# Reading the interface of a minibinder against a cold-shock domain

The surface covered by this binder is a patch of aromatic side chains on β-strands, bordered by a short helix and by loops carrying basic and polar residues. It belongs to a cold-shock domain (CSD) protein from Actinomycetota. The 80-residue minibinder met it with helix 3, helix 4 and the loop between them.

Target sequence: MNGNVAEFDEAKGYGTVRTDDGRDLFFHCTRIADGSRTIAVGVNVEFEVVPGHNGRWEAIDICPC

Starting binder: SSPRDIFEEILGEDLEEAVADEAIELAEKAGDKILVTKAQGARSIVSLVQNGEVEDLSLDQAEDLADIAAEIIAEAKALS

Predicted structure:
């Protein structure tokens, strides 16, 4: 699935992706696929959307496009 | 409940920087570069909690981060 990084706090290491289908998904930098701890706000990304442990949707394997 | 209560409930005794540091060491010994990066991320999550820097999170966001840290620590422990 595709979207863009809507928010990212570099000091705390978390942010939000906006999916192309209009959802906002919270993510931690450990979900960035290449091991980077930061990602630029506004960058286009590709990711998998999976059910989280808590019943909410989660973005994993986040890759800059 | 508070964001800190969520971290305490999910992580329990693992909510310590020393536990995350051991996870990093286990990943390094295994030569698993991706798990080292993940374990460093788990360590950052634990530090945010211990420093009181998580009160801006919703309870759902706290649960997401706590689950991430717990999963990574468990992954590293499985190496031993």
């Amino acid at each position: 699935m595709n979207g863009n990084v809507a928010e990212f706090d570099e000091a705390k290491g978390y942010g939000t992706v906006r999916t192309d289908d209009g959802r906002d998904l919270f993510f931690h930098c450990t979900r960035i696929a290449d091991g980077s701890r930061t990602i630029a706000v506004g960058v286009n990304v590709e990711f998998e959307v999976v059910p989280g442990h808590n019943g909410r949707w989660e973005a994993i394997d986040i890759c800059p496009c | 409940s508070s964001p800190r209560d969520i971290f305490e409930e999910i992580l329990g005794e693992d909510l310590e920087e020393a536990v995350a540091d051991e996870a990093i060491e286990l990943a390094e010994k295994a030569g698993d570069k991706i798990l080292v990066t993940k374990a460093q991320g788990a360590r950052s999550i634990v530090s945010l909690v211990q420093n009181g820097e998580v009160e801006d999170l919703s309870l759902d966001q706290a649960e997401d981060l706590a689950d991430i840290a717990a999963e990574i620590i468990a992954e590293a422990k499985a190496l031993s």

All structures here were modeled, and every effect on binding is a prediction drawn from them, not a measurement.

## Helix 3 and the connecting loop

The first trial was S44Y, at a helix 3 serine with no steady target contact. It was strongly disfavored by the calculation. The binder could no longer be placed reliably, perhaps because a tyrosine ring needed more room than this position offered.

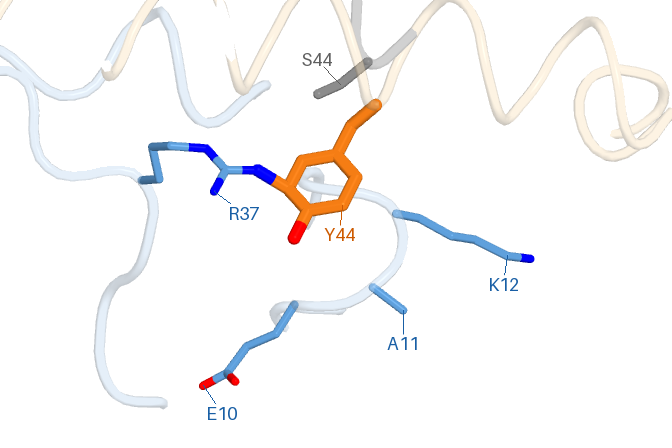
S44Y near target Lys12 and Arg37, with the old side chain in gray, the new one in orange and target residues in blue. Dashes in these pictures mark polar contacts in a single prediction; the text goes by what most predictions agree on, which may be fewer bonds.

L57T changed the binder's loop leucine, which rested against target Tyr14 and Phe26. The variant ranked far lower, with no dependable binding arrangement. Threonine is shorter and more polar, and probably covered those rings poorly.

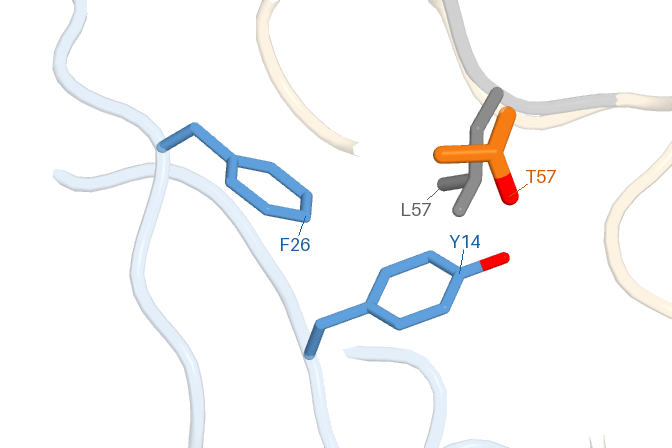
L57T, laid onto the earlier design's pose, beside target Tyr14 and Phe26.

Next came T37E/E53S/I68E. Binder Thr37 lay against target Gly35, Glu53 hydrogen-bonded through its backbone to target Lys12, and Ile68 grazed target His28, Thr30 and Arg31. The combination came out far behind in the prediction. Its docking was uncertain, and no single mutation could be blamed.

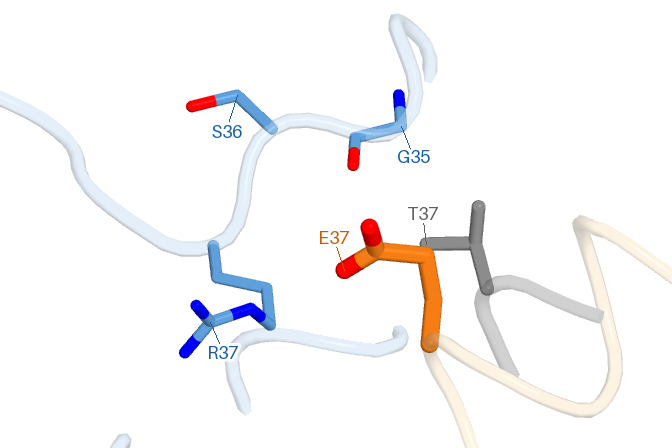
T37E with target Gly35, Ser36 and Arg37.

T37N altered only the threonine lying against target Gly35. This was favored by the calculation and became the working design. Asn37 kept that contact and added hydrogen bonds to the Gly35 backbone and target Arg37, while binder Glu63 gained a salt bridge to target Arg56. A short amide can both donate and accept hydrogen bonds, which likely suited the exposed polar groups of this target loop.

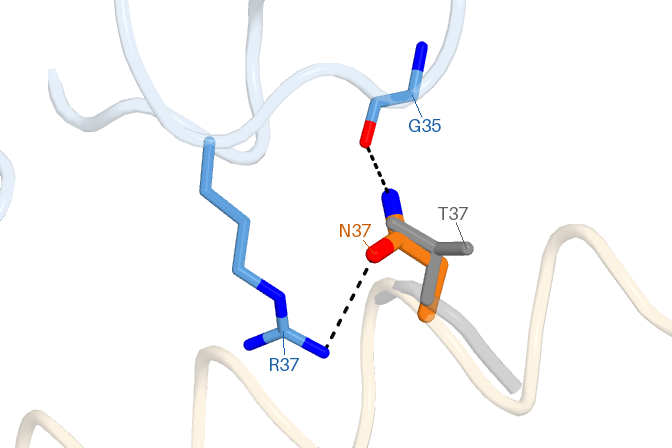
T37N with target Gly35 and Arg37.

## The two helices and the aromatic patch

Q61L/D64N/I68W changed helix 4. Binder Gln61 and Asp64 touched target Phe26, with Asp64 also bonding to target Asn54 and Arg56, while Ile68 sat lightly by target His28, Thro30 and Arg31. The result was a much poorer predicted binder. No convincing complex emerged; tryptophan's bulk may have interfered, but it was not tested alone.

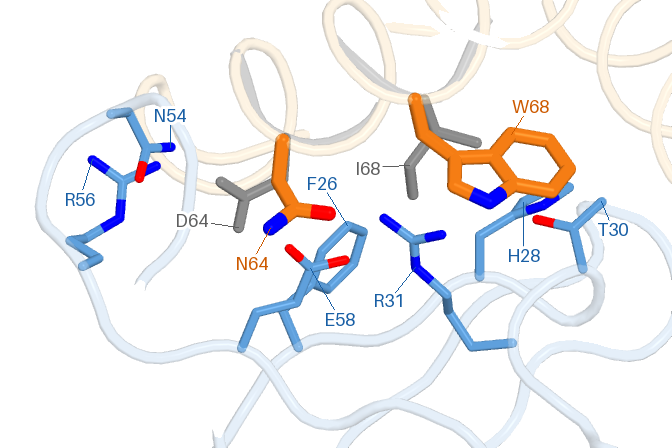
I68W and D64N, laid onto the earlier pose, near target Phe26, His28, Arg31, Asn54 and Arg56.

N37Q/Q40L/D67E replaced the binder's asparagine at target Gly35 and Arg37, a glutamine hydrogen-bonded to that same arginine, and an aspartate brushing target His53 and Asn54. It ranked far below the working design and had no trustworthy placement. Disturbed hydrogen bonding around target Arg37 is one possible cause.

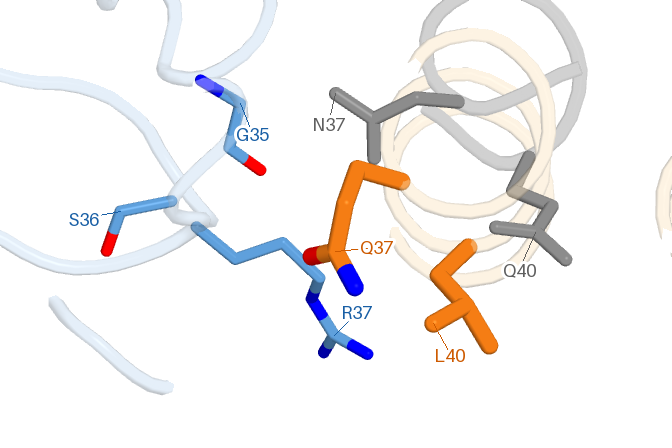
N37Q and Q40L beside target Gly35, Ser36 and Arg37.

L57H returned to the leucine covering target Tyr14 and Phe26. It was computed to be highly unfavorable, leaving the binding geometry unresolved. Together with the threonine result, this suggested that the site needed a nonpolar side chain, and that a polar ring was no substitute.

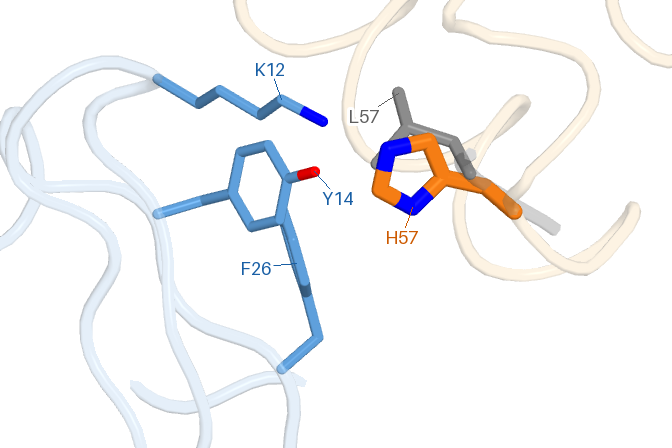
L57H with target Lys12, Tyr14 and Phe26.

G41H added a side chain where binder helix 3 passed close to target His28, Thr30 and Arg37. The prediction put it far behind, without a settled pose. Glycine's faint contacts may have understated its role, since having no side chain can let a helix approach closely.

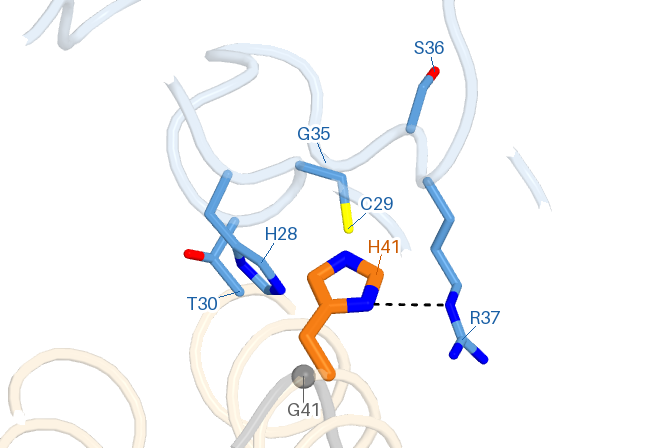
G41H among target His28, Thr30 and Arg37.

## The loop beside target Lys12

E53F replaced the binder glutamate whose backbone hydrogen-bonded to target Lys12. The calculation strongly disfavored it. Phe53 only skimmed the lysine and the hydrogen bond disappeared, although binder Asp67 gained contact with target His53. The aromatic side chain may have shifted the loop's backbone.

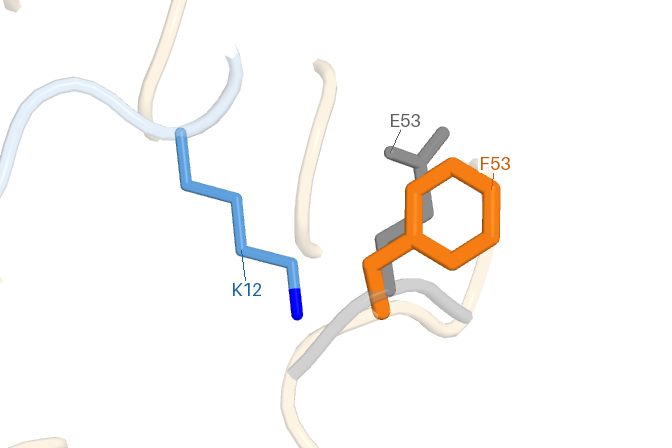
E53F beside target Lys12.

E53Q put an amide at the same Lys12-facing position and ranked about level with the working design, which kept Glu53. Gln53 preserved the backbone bond, and binder Asp67 again met target His53. Backbone placement therefore seemed to matter more here than negative charge.

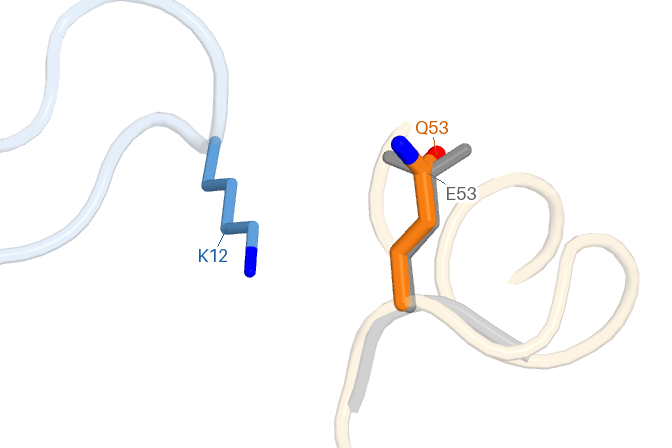
E53Q beside target Lys12.

## Across the central face

In G41N/D60G/Q61Y, the binder's glycine near target His28 changed along with Asp60, which held target Arg56 by a salt bridge and a backbone hydrogen bond, and Gln61, which touched target Phe26. This was a far poorer predicted binder, with no reliable fit. Crowding at position 41, a lost charge pair or a flexible glycine in helix 4 could each have contributed.

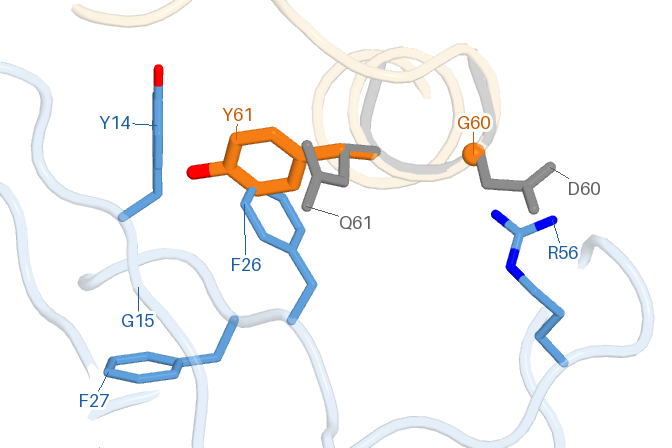
Q61Y and D60G, laid onto the earlier pose, with target Tyr14, Phe26 and Arg56.

G41Y/D64N/D67N changed the same glycine and neutralized two binder aspartates: Asp64, salt-bridged to target Arg56, and Asp67, lightly touching target His53 and Asn54. It ranked much lower, and its orientation on the target was uncertain. A clash from tyrosine would fit the G41H result, though the charge changes could not be separated from it.

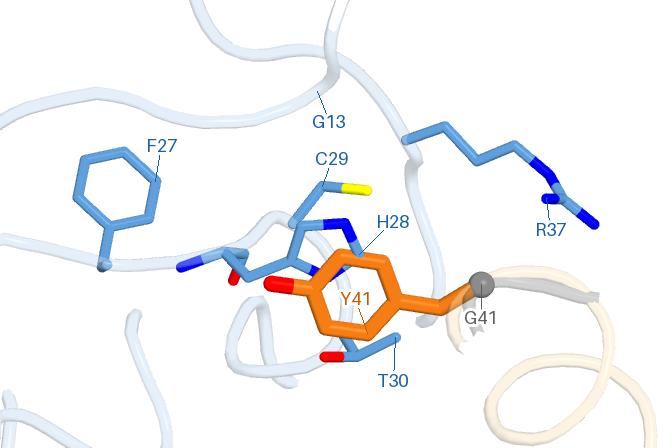
G41Y, laid onto the earlier pose, near target His28, Thr30 and Arg37.

N37Q/D56F/D60E altered the binder's hydrogen-bonding partner for target Gly35 and its salt-bridge partners for target Lys12 and Arg56, respectively. The set was computed to be very unfavorable and gave no well-defined complex. Phenylalanine cannot form a salt bridge, and glutamine may have overreached the target loop, but neither effect was isolated.

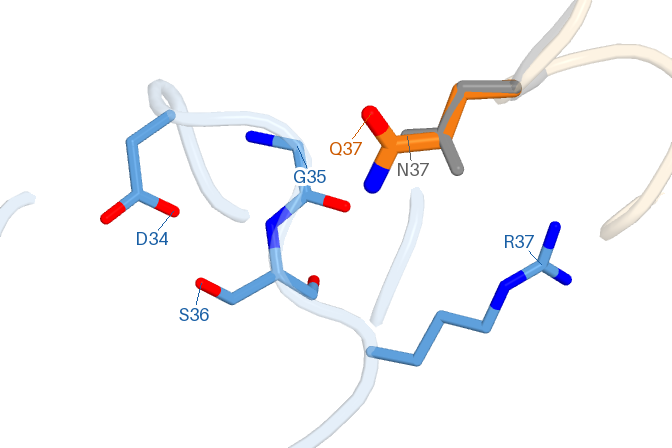
N37Q, laid onto the earlier pose, with target Gly35, Ser36 and Arg37.

G41D/L57M/Q61V changed the glycine near target His28 and Thr30, the leucine on target Tyr14 and Phe26, and the glutamine on that same phenylalanine. It came out far behind in the prediction and could not be docked with confidence. Crowding at position 41 was again plausible, so the trial said little about methionine or valine individually.

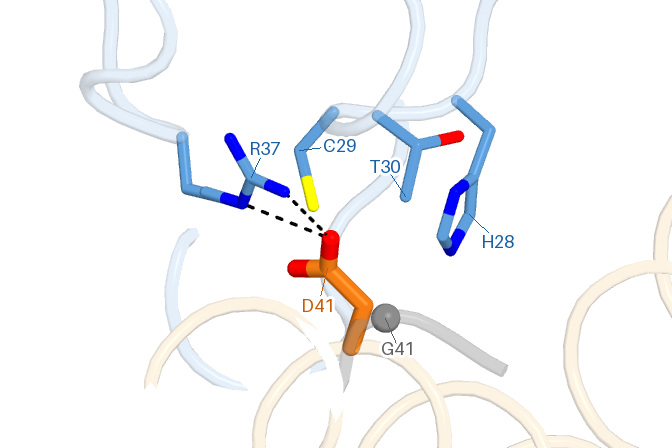
G41D with target His28, Thr30 and Arg37.

D60E/D64I/S80Q replaced both binder aspartates paired with target Arg56, of which Asp64 also contacted target Phe26 and Asn54, plus the terminal serine, which had no steady contact. The variant ranked higher and became the working design, with Asn37 retained.

Glu60 kept the salt bridge but lost the backbone hydrogen bond. Ile64 gave up the polar bonds and lay against target Phe26 and Glu58, while Gln80 remained free of the target. Elsewhere, binder Glu63 hydrogen-bonded to target Asn54, Asp67 met target His53, and Ile68 settled against target Arg31, which lost its salt bridge to binder Glu71. Isoleucine may have covered the aromatic ring better while removing a negative charge near target Glu58, but the gain belongs to the three mutations together.

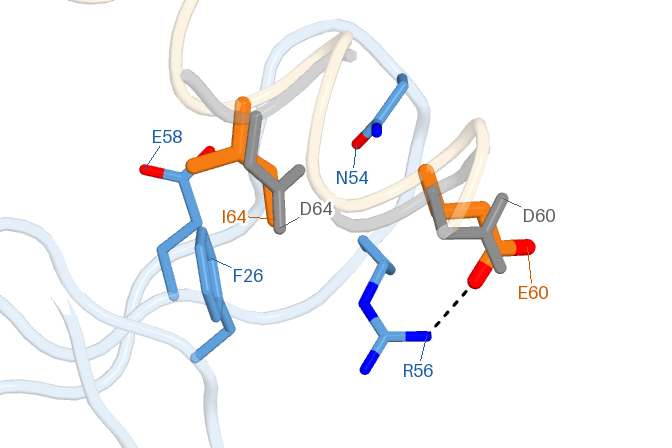
D64I and D60E with target Phe26, Asn54, Arg56 and Glu58.

## Around the rim of the aromatic patch

L48M changed a helix 3 leucine that leaned on target Lys12. It was disfavored by the calculation. Met48 contacted target Tyr14 instead, and binder Leu57 lost its contact with target Phe26, suggesting that the longer side chain disturbed neighboring packing.

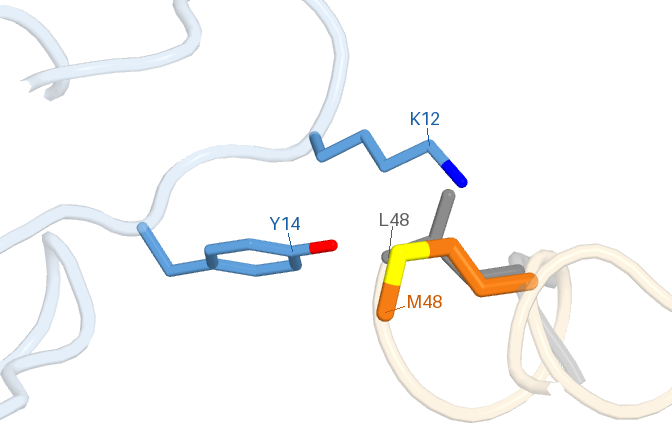
L48M with target Lys12 and Tyr14.

E63D shortened the binder glutamate hydrogen-bonded to target Asn54. The ranking was essentially unchanged, and Glu63 stayed. Aspartate kept the bond and added a salt bridge to target Arg56, perhaps of little value because binder Glu60 already paired with that arginine.

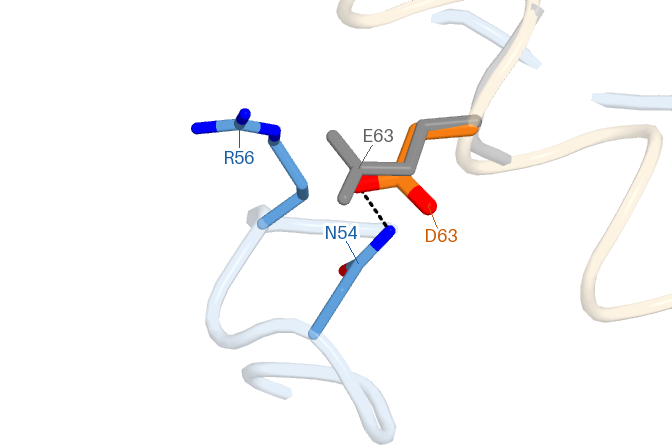
E63D with target Asn54 and Arg56.

G41V placed a small branched side chain at the glycine bordering target His28, Thr30 and Arg37. It ranked far lower, with no credible bound arrangement. As histidine had fared similarly on its own, lack of space seemed a likelier cause than polarity.

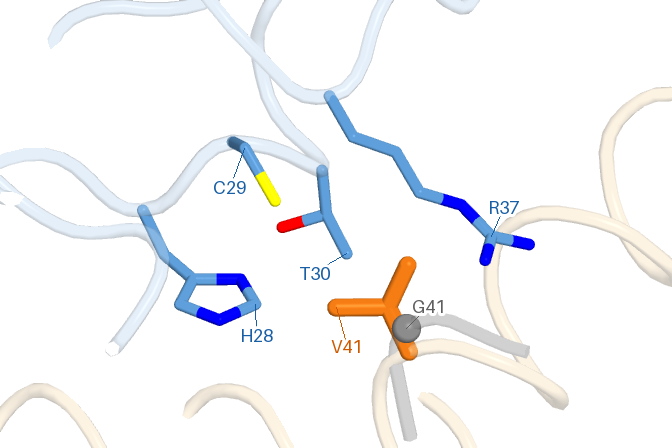
G41V among target His28, Thr30 and Arg37.

N37I replaced the binder asparagine that touched target Gly35 and hydrogen-bonded to its backbone. This gave a poorer predicted binder. Ile37 lay against target Gly35 and Arg37, and binder Ile68 gained contact with target His28, but the extra packing apparently did not repay the lost hydrogen bond.

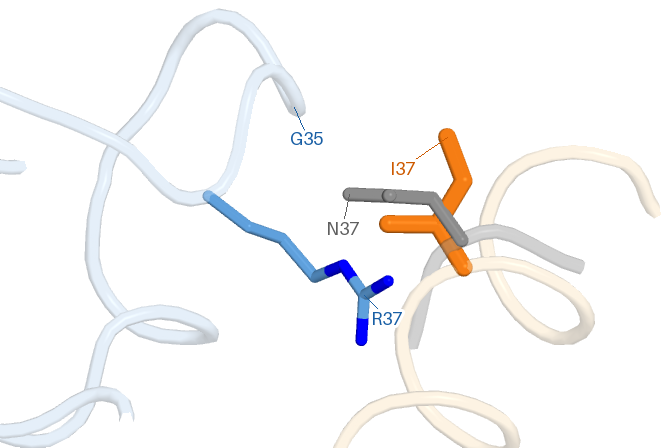
N37I with target Gly35 and Arg37.

## The whole interface

The best design carried T37N/D60E/D64I/S80Q. It ranked far above the starting binder, and its interface was predicted with confidence.

Final binder: SSPRDIFEEILGEDLEEAVADEAIELAEKAGDKILVNKAQGARSIVSLVQNGEVEDLSLEQAEILADIAAEIIAEAKALQ

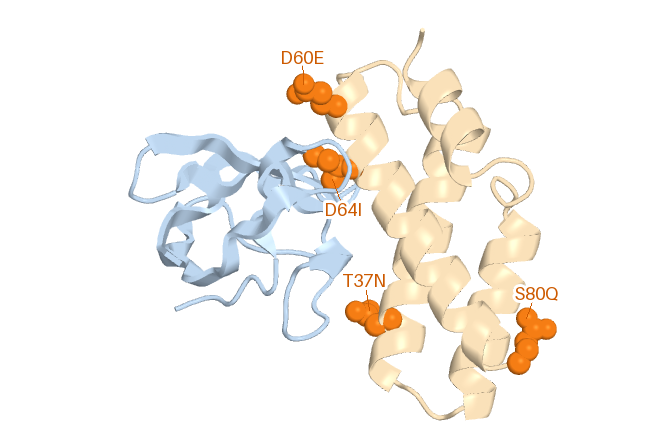
The final complex, with the target in pale blue, the binder in pale orange and side chains that differ from the start as orange spheres.

Against this target, the predictions favor a largely nonpolar cover for Tyr14, Phe26 and His28, supplied by binder Ile45, Leu57, Ile64 and Leu65, with Gln61 alongside. Around it they favor asparagine at binder position 37 to bond with the target's Gly35 backbone, leucine at 48 against target Lys12, and glutamate or glutamine at 53 to preserve the backbone bond to that lysine. The best design also kept acidic residues at 56 and 60 for target Lys12 and Arg56, and either acid served at 63 beside target Asn54.

The predictions argue against replacing binder Gly41, putting a large ring at 44 or 53, making 57 polar, or trading the hydrogen bond at 37 for packing alone.